The binder covers an acidic patch on a PIN domain-containing protein, formed by two helical stretches, the loops beside them and a little of one strand. The binder is a nanobody (VHH), and residues are numbered sequentially along each chain rather than by an antibody scheme.

Target sequence: MRLLLDTHIALWWLGDSPELADEIKDLIDTEPAVYLSAATPWEITVKQSVGKLAGPDDLAERVRDCQLTSLAITAGHGVKAGRLPPLHRDPFDRVLVAQAQTEGLTIVTRDKWIPQYDVPVMHA

Starting nanobody: QLQLVESGGGLVQAGGSLRLSCTASGSVYRMGWFRQGPGKEREFVAAIRVDTGSTYYADSVKGRFTISRDNAKNTLYLQMNSLKSEDTAVYYCAAKPLGSGKFAVWGKGTRVTVSS

In silico complex, binder last:
């Protein structure tokens, strides 16, 4: 299975948070194809700069360096993200949807809006 | 420095059983078994959480393999029953030290050969 983590799932997994079920943590630990979008470190730094996310100053770097497979954002992803139906406003989540649709990935998320797109979702 | 030492590999007939052991020299957060068959990529077999004892298995081994741990001896076991020829592989013990993202420490491996 080829997984793409949203930002909250990635943070909960890295920090071993009880918010994330052990089954999901075990899956992320053991699947060979688990991706981290470039949107995630971007979302972390934006949210920290506006006081919406607590954590160490280097949290984005820790997430970047946690041995998940990096997924770059292409111009094609950007175009697709902008043209998604207006079901969800969060630009970071729209990029994840576009990437998952383009790259054939399953998004691991707890978000209510992401599953409304035509994209595979694993509910965390 | 954390070290993992596997033992218990060998030759066994299909339908048989074998138990692997792995001793860790230091503190670990998760332990697990991976395997690499001839000409194949390394694949997940089973894992256990040290703190909760929670277990997780690859679909290909569910119901046949059992992972367990003796916390006092810092030793991980894999009981392999109903062995098939496709279980032939080098089996690696792996561990997540505290603060790591994914499995980062690996043993040298122990060979299991299942003959028909």
């Amino acid at each position: 299975m080829r997984l793409l983590l949203d930002t909250h799932i990635a943070l909960w997994w890295l920090g071993d948070s009880p918010e994330l079920a052990d089954e999901i943590k075990d899956l992320i630990d053991t699947e060979p194809a688990v991706y981290l979008s470039a949107a995630t470190p971007w979302e972390i730094t934006v949210k920290q700069s506006v006081g919406k996310l607590a954590g160490p100053d280097d949290l984005a770097e820790r997430v970047r360096d946690c041995q998940l497979t990096s997924l770059a954002i292409t111009a094609g992803h950007g175009v697709k993200a902008g043209r998604l139906p207006p079901l969800h406003r969060d630009p970071f989540d729209r990029v994840l949807v576009a990437q998952a649709q383009t790259e054939g990935l399953t998004i691991v998320t707890r978000d209510k809006w992401i599953p409304q797109y035509d994209v595979p979702v694993m509910h965390a | 420095q954390l070290q993992l030492v596997e033992s218990g590999g060998g030759l066994v007939q299909a339908g048989g059983s074998l138990r692997l052991s792995c001793t860790a020299s230091g503190s670990v957060y998760r332990m697990g078994w991976f395997r690499q068959g001839p000409g194949k990529e390394r694949e997940f077999v089973a894992a256990i959480r040290v703190d909760t004892g929670s277990t997780y298995y690859a679909d290909s081994v569910k119901g046949r393999f059992t992972i367990s741990r003796d916390n006092a001896k810092n030793t991980l076991y894999l009981q392999m029953n109903s062995l098939k020829s496709e279980d032939t592989a080098v089996y690696y013990c792996a561990a997540k030290p505290l603060g790591s993202g994914k499995f980062a420490v690996w043993g040298k491996g122990t060979r299991v050969t299942v003959s028909s």

Every structure and effect here comes from computational prediction, and nothing has been measured in a laboratory.

At the start, the binder's Arg30, Arg49 and Lys96 form salt bridges with target aspartates, while its Tyr29, Phe44, Tyr56 and Lys102 rest against the same surface. All mutations are in the binder, and each mutant is built on and compared with the incumbent, the best design so far.

## Mutant 1: position 56

What does histidine in place of Tyr56 do?

Result: It is predicted to impair binding. Tyrosine lies against target Asp26 and Leu27, whereas the mutant cannot be placed reliably. The smaller, more polar ring may cover this helix less well.

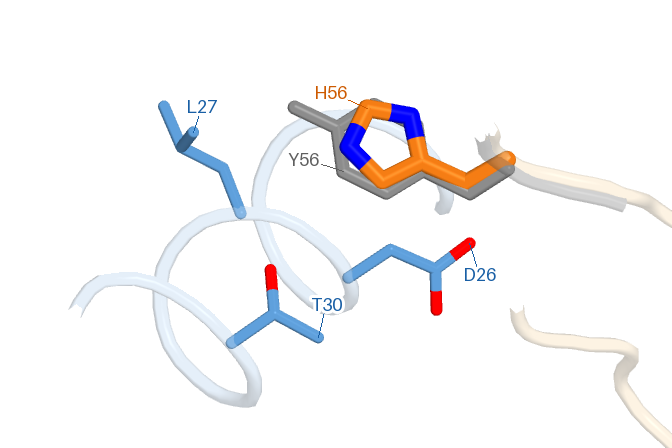
Histidine (orange, the new side chain) in place of Tyr56 (gray, the old), with target Asp26, Leu27 and Thr30 in blue. The close-ups each come from a single predicted structure, whose polar contacts are dashed; the text follows the consensus of the predictions, so the two can differ.

## Mutant 2: position 29

How does arginine in place of Tyr29 fare?

Result: The mutation is predicted to be tolerated, with no clear change, so the incumbent stays. Packing against target Asp16 gives way to a salt bridge with it, apparently an even trade.

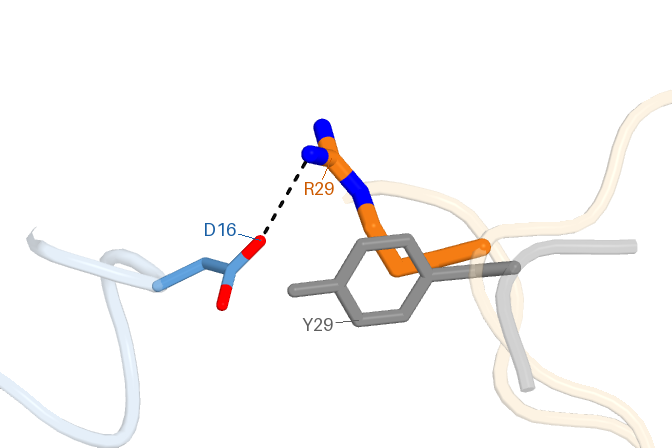
Arginine in place of Tyr29, with target Asp16.

## Mutant 3: position 103

What follows from tyrosine in place of Phe103?

Result: The modelled interaction gets weaker. Phenylalanine only grazes target Asp29, Thr30 and Gln67, yet adding a hydroxyl leaves the complex uncertain. Such light contacts do not explain the loss.

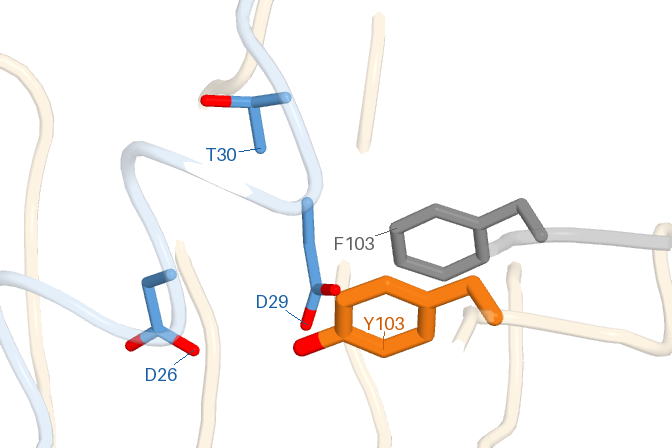
Tyrosine in place of Phe103, with target Asp26, Asp29 and Thr30.

## Mutant 4: positions 49, 55 and 102

What happens with aspartate in place of Arg49, asparagine in place of Thr55 and tryptophan in place of Lys102?

Result: The combination is predicted to be damaging, and no dependable arrangement emerges. Arg49 pairs with target Asp16, Asp22 and Asp26, which would probably repel aspartate. Tryptophan may also forfeit lysine's hydrogen bonds to the target backbone at Ile28 and Glu31. Binder Thr55 has no steady contact to lose.

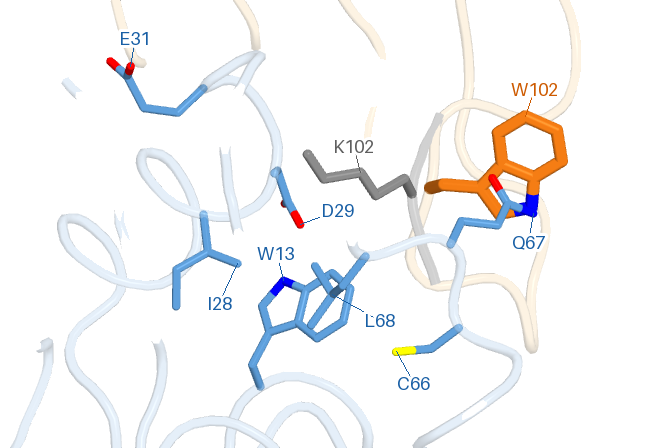
Tryptophan in place of Lys102, overlaid on the incumbent's pose, with target Trp13, Ile28, Glu31 and Gln67.

## Mutant 5: positions 28, 29 and 102

What about alanine in place of Val28, leucine in place of Tyr29 and arginine in place of Lys102?

Result: Together they are predicted to improve binding, and this mutant becomes the incumbent. Arg102 keeps the hydrogen bonds to target Ile28 and Glu31, packs against target Leu68, and uses its backbone to bond with target Cys66 and Gln67.

Binder Leu29 only brushes target Asp16, and position 28 makes no steady contact either way. Packing against target Lys25 and Leu27 is lost elsewhere. The new bonds may outweigh those losses, but no mutation can be credited alone.

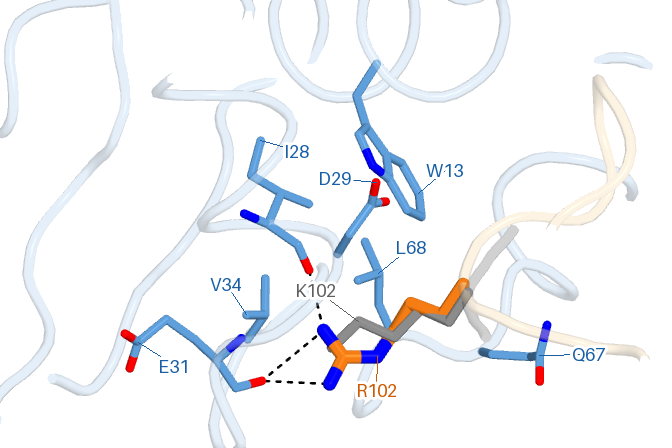
Arginine in place of Lys102, with target Trp13, Ile28, Glu31, Gln67 and Leu68.

## Mutant 6: position 102

What is the effect of glycine in place of Arg102?

Result: The modelled interaction gets much weaker. Packing against target Trp13, Gln67 and Leu68 fades along with the residue's hydrogen bonds, and a new contact between binder Phe103 and target Asp29 does not compensate. A long side chain here appears to anchor the binder's loop.

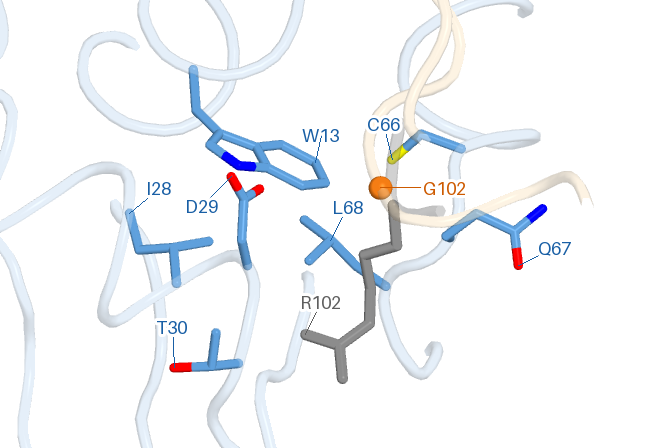
Glycine in place of Arg102, with target Trp13, Ile28, Gln67 and Leu68.

## Mutant 7: positions 51, 99 and 102

How do arginine in place of Asp51, tyrosine in place of Gly99 and lysine in place of Arg102 fare?

Result: They are predicted to impair binding greatly. Binder Asp51 no longer puts a like charge near target Asp16, and Tyr99 settles against target Leu14 and Gly15, but Lys102 lacks arginine's contacts with target Ile28, Cys66 and Leu68. Since lysine makes the Ile28 bond in the starting design, the bulky tyrosine may be shifting the loop.

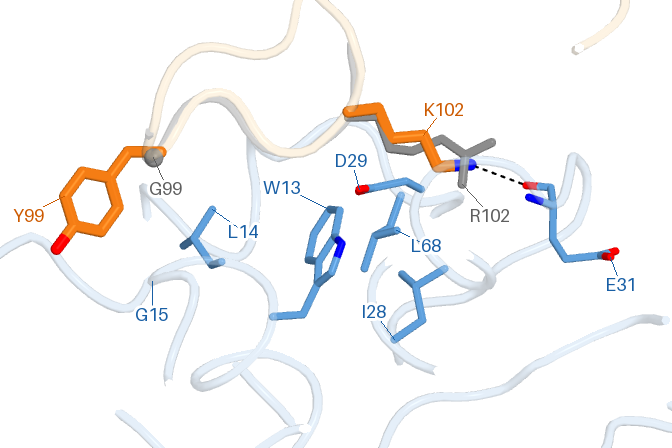
Lysine in place of Arg102 and tyrosine in place of Gly99, with target Trp13, Leu14, Gly15 and Ile28.

## Mutant 8: positions 56, 99 and 101

What comes of arginine in place of Tyr56, valine in place of Gly99 and tyrosine in place of Gly101?

Result: This set is predicted to be highly damaging, and the binder's placement becomes unclear. It removes the ring that covers target Asp26 and Thr30. Both glycines skim target Leu14, and larger residues may crowd the surface or restrict the loop's shape.

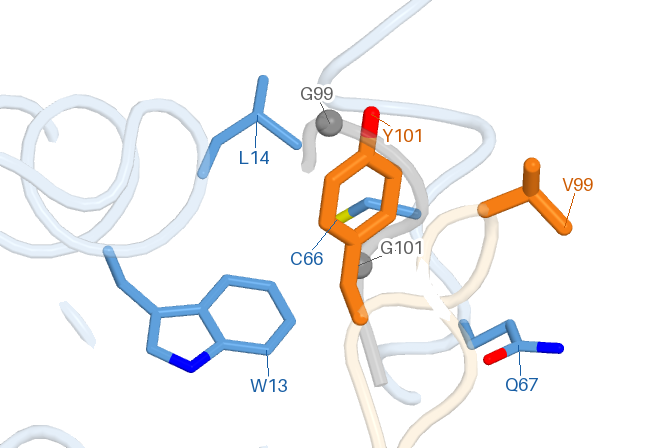
Tyrosine in place of Gly101 and valine in place of Gly99, with target Trp13, Leu14, Cys66 and Gln67.

## Mutant 9: positions 99 and 103

What do arginine in place of Gly99 and tyrosine in place of Phe103 do?

Result: Predicted binding is far weaker, with no trustworthy model of the complex. In the incumbent, the glycine lightly meets target Leu14, and the phenylalanine target Asp29 and Gln67. The tyrosine is unfavorable alone in mutant 3, so arginine's share is unknown.

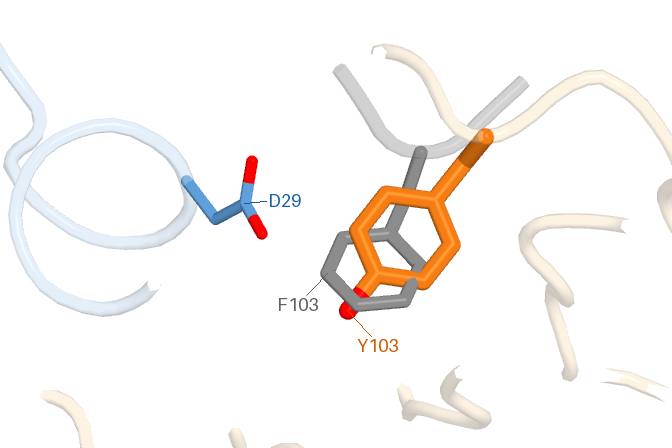
Tyrosine in place of Phe103, with target Asp29.

## Mutant 10: positions 49 and 103

How about glutamate in place of Arg49 with tyrosine in place of Phe103?

Result: The pair is predicted to impair binding severely, leaving the docking unresolved. Glutamate puts a negative charge where arginine pairs with target Asp16, so repulsion is plausible. The tyrosine, replacing a ring near target Asp29 and Gln67, probably contributes too.

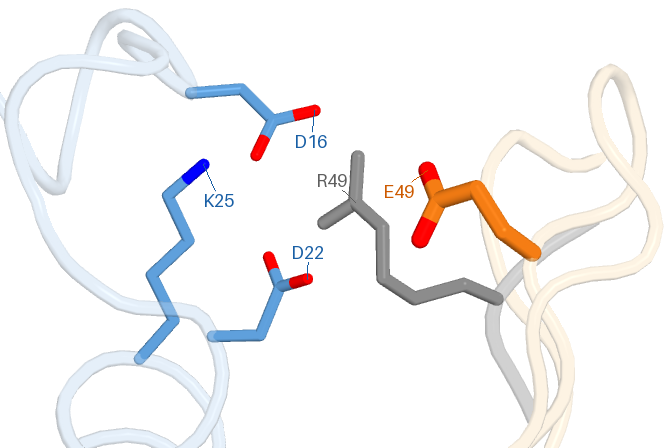
Glutamate in place of Arg49, with target Asp16, Asp22 and Lys25.

## Mutant 11: positions 97 and 102

What happens with leucine in place of Pro97 and lysine in place of Arg102?

Result: The modelled interaction gets stronger, and both mutations pass into the incumbent. Lys102 retains arginine's hydrogen bonds and trades packing against target Leu68 for target Asp29 and Val34. Binder Leu98 now rests on target Gly15, and the backbone of binder Phe103 bonds to target Gln67.

Position 97 has no steady contact before or after. Because proline constrains a backbone, its removal may let neighboring residues settle better, though that change is not tested alone.

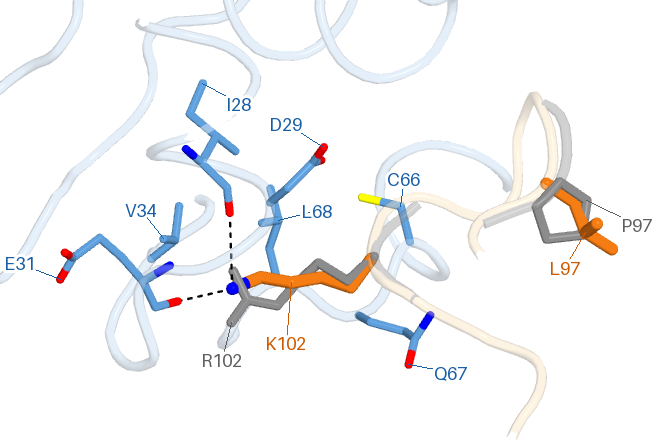
Lysine in place of Arg102 and leucine in place of Pro97, with target Asp29, Val34, Cys66 and Gln67.

## Mutant 12: positions 29 and 100

What follows from lysine in place of Leu29 and tyrosine in place of Ser100?

Result: They are predicted to be very damaging. Lys29 forms a salt bridge with target Asp16, binder Arg49 gains bridges to target Asp22 and Asp26, and position 100 keeps its backbone bond to target Gln67. However, binder Lys102 loses its hold on target Val34 and Cys66, suggesting that loop fit matters more than added charge pairs.

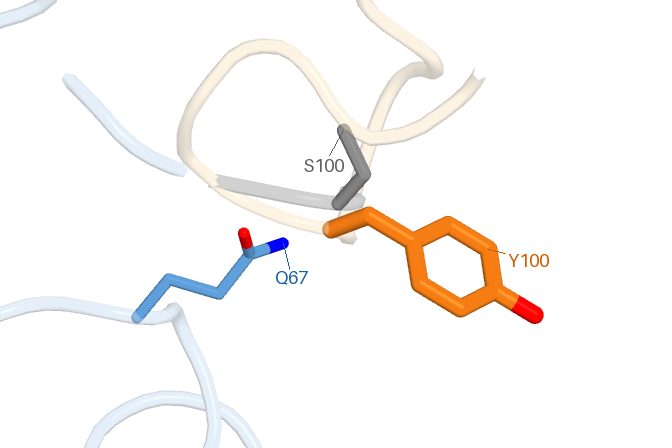
Tyrosine in place of Ser100, with target Gln67.

## Mutant 13: positions 29, 99 and 100

How do glycine in place of Leu29, alanine in place of Gly99 and valine in place of Ser100 perform?

Result: The modelled interaction weakens sharply, and no convincing complex forms. Glycine has no side chain to lay against target Asp16, while the other mutations may distort the turn beside target Leu14 and Gln67. Their effects cannot be separated.

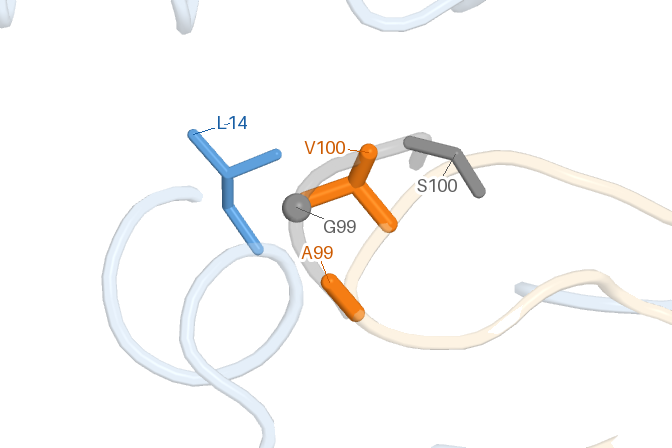
Valine in place of Ser100 and alanine in place of Gly99, with target Leu14.

## Mutant 14: position 30

What does lysine in place of Arg30 do?

Result: It is predicted to be advantageous and joins the incumbent. Both side chains form salt bridges with target Asp26 and Asp29, so the contacts do not explain the gain. Lysine's compact charged tip may simply fit this pair better.

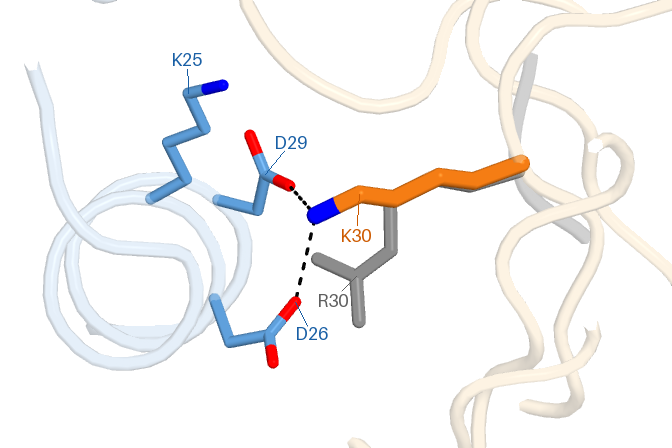
Lysine in place of Arg30, with target Lys25, Asp26 and Asp29.

## Mutant 15: positions 29, 30 and 31

What comes of tyrosine in place of Leu29, arginine in place of Lys30 and glutamine in place of Met31?

Result: The trio is predicted to impair binding markedly. Positions 29 and 30 keep their aspartate partners, but binder Lys102 loses target Val34 and binder Phe103 its bond to target Gln67. Arginine reverses the preceding gain. Position 31 has no steady target contact, so any effect of glutamine is probably indirect.

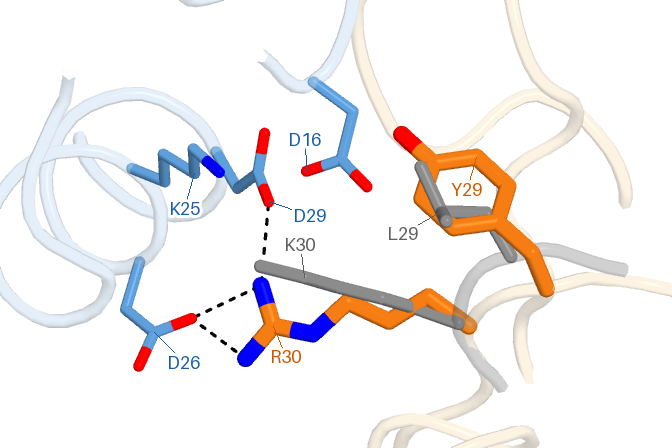
Arginine in place of Lys30 and tyrosine in place of Leu29, with target Asp16, Asp26 and Asp29.

## Mutant 16: position 29

How does phenylalanine in place of Leu29 fare?

Result: The modelled interaction gets weaker. Either residue lies against target Asp16, but binder Leu98, Lys102 and Phe103 lose contacts with target Gly15, Val34 and Gln67, respectively. The rigid ring may nudge that loop out of position.

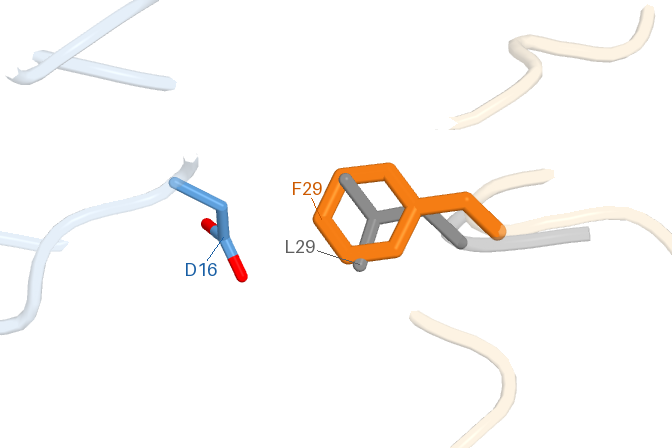
Phenylalanine in place of Leu29, with target Asp16.

## Mutant 17: positions 96 and 102

What about histidine in place of Lys96 and glutamine in place of Lys102?

Result: They are predicted to be severely damaging, and the binder finds no reliable position. Lys96 forms a salt bridge with target Asp29, and Lys102 reaches target Val34 and the backbone of target Glu31. Shorter, largely uncharged replacements probably cannot do the same work.

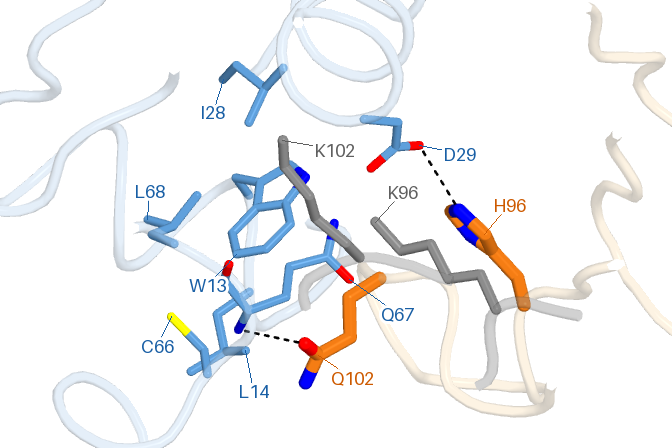
Glutamine in place of Lys102 and histidine in place of Lys96, with target Trp13, Asp29 and Gln67.

## Mutant 18: positions 56 and 101

What do histidine in place of Tyr56 and arginine in place of Gly101 do?

Result: Predicted binding falls steeply, and the geometry is uncertain. Histidine, already unfavorable alone, replaces the ring on target Asp26 and Thr30. Arginine may find too little room where glycine sits near target Trp13, Cys66 and Gln67.

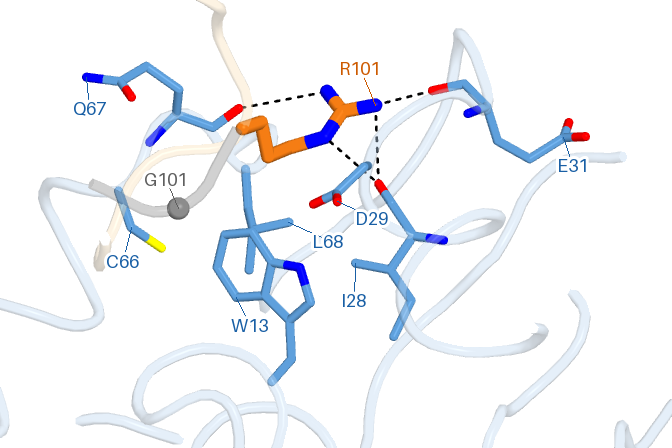
Arginine in place of Gly101, with target Trp13, Asp29, Cys66 and Gln67.

## Mutant 19: position 103

What is the effect of glutamate in place of Phe103?

Result: It is predicted to impair binding greatly, with no well-defined complex. Phenylalanine bonds to target Gln67 through its backbone, which glutamate could also do in principle. The ring may therefore support the loop, or target Asp29 may repel the new charge.

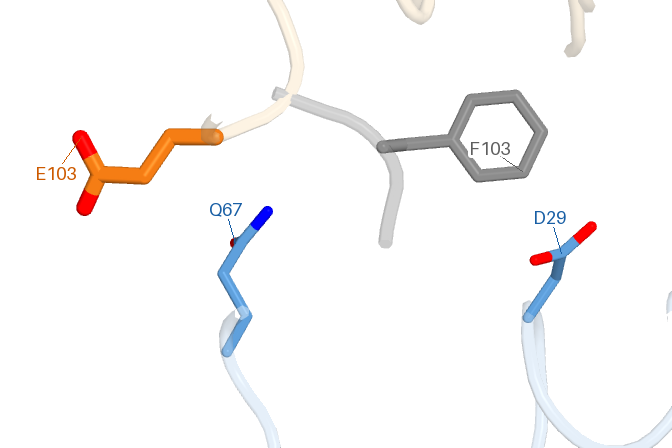
Glutamate in place of Phe103, overlaid on the incumbent's pose, with target Asp29 and Gln67.

## The final incumbent

Mutant 14 ranks highest, with a confidently modelled interface and far better predicted binding than the start. It carries alanine in place of Val28, leucine in place of Tyr29, lysine in place of Arg30 and leucine in place of Pro97, while position 102 is lysine again.

Final sequence: QLQLVESGGGLVQAGGSLRLSCTASGSALKMGWFRQGPGKEREFVAAIRVDTGSTYYADSVKGRFTISRDNAKNTLYLQMNSLKSEDTAVYYCAAKLLGSGKFAVWGKGTRVTVSS

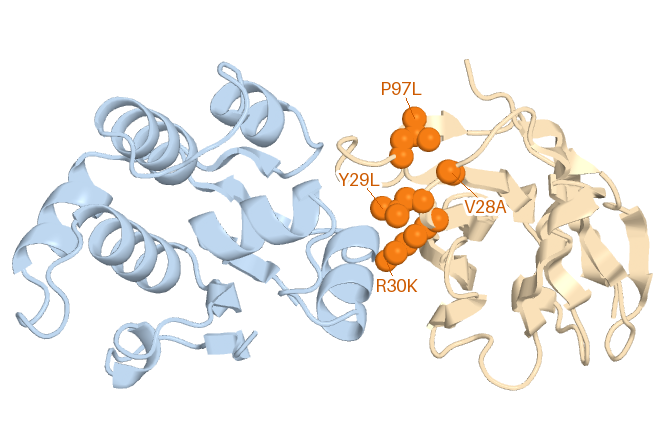
The final complex, with the target pale blue, the binder pale orange and side chains that differ from the start as orange spheres.

## What this target wants

The predictions favor positive side chains facing the target's aspartates: binder Lys30 at target Asp26 and Asp29, binder Lys96 at target Asp29, and binder Arg49 at target Asp16. Binder position 102 calls for lysine or arginine, long enough to pack against target Trp13 and donate hydrogen bonds to the target backbone. Around these charges, the models prefer binder Tyr56 on the helix and leucine over phenylalanine at binder position 29, where a salt bridge brings no evident gain.

The binder loop that bonds to target Cys66 and Gln67 does best with Leu97, small residues at 99 to 101, and Phe103, although the evidence for 97 to 101 comes only from combined mutations. The predictions argue against acidic residues at binder positions 49 and 103, histidine at 56, tyrosine at 103, a short side chain at 102 and extra bulk in the turn before it.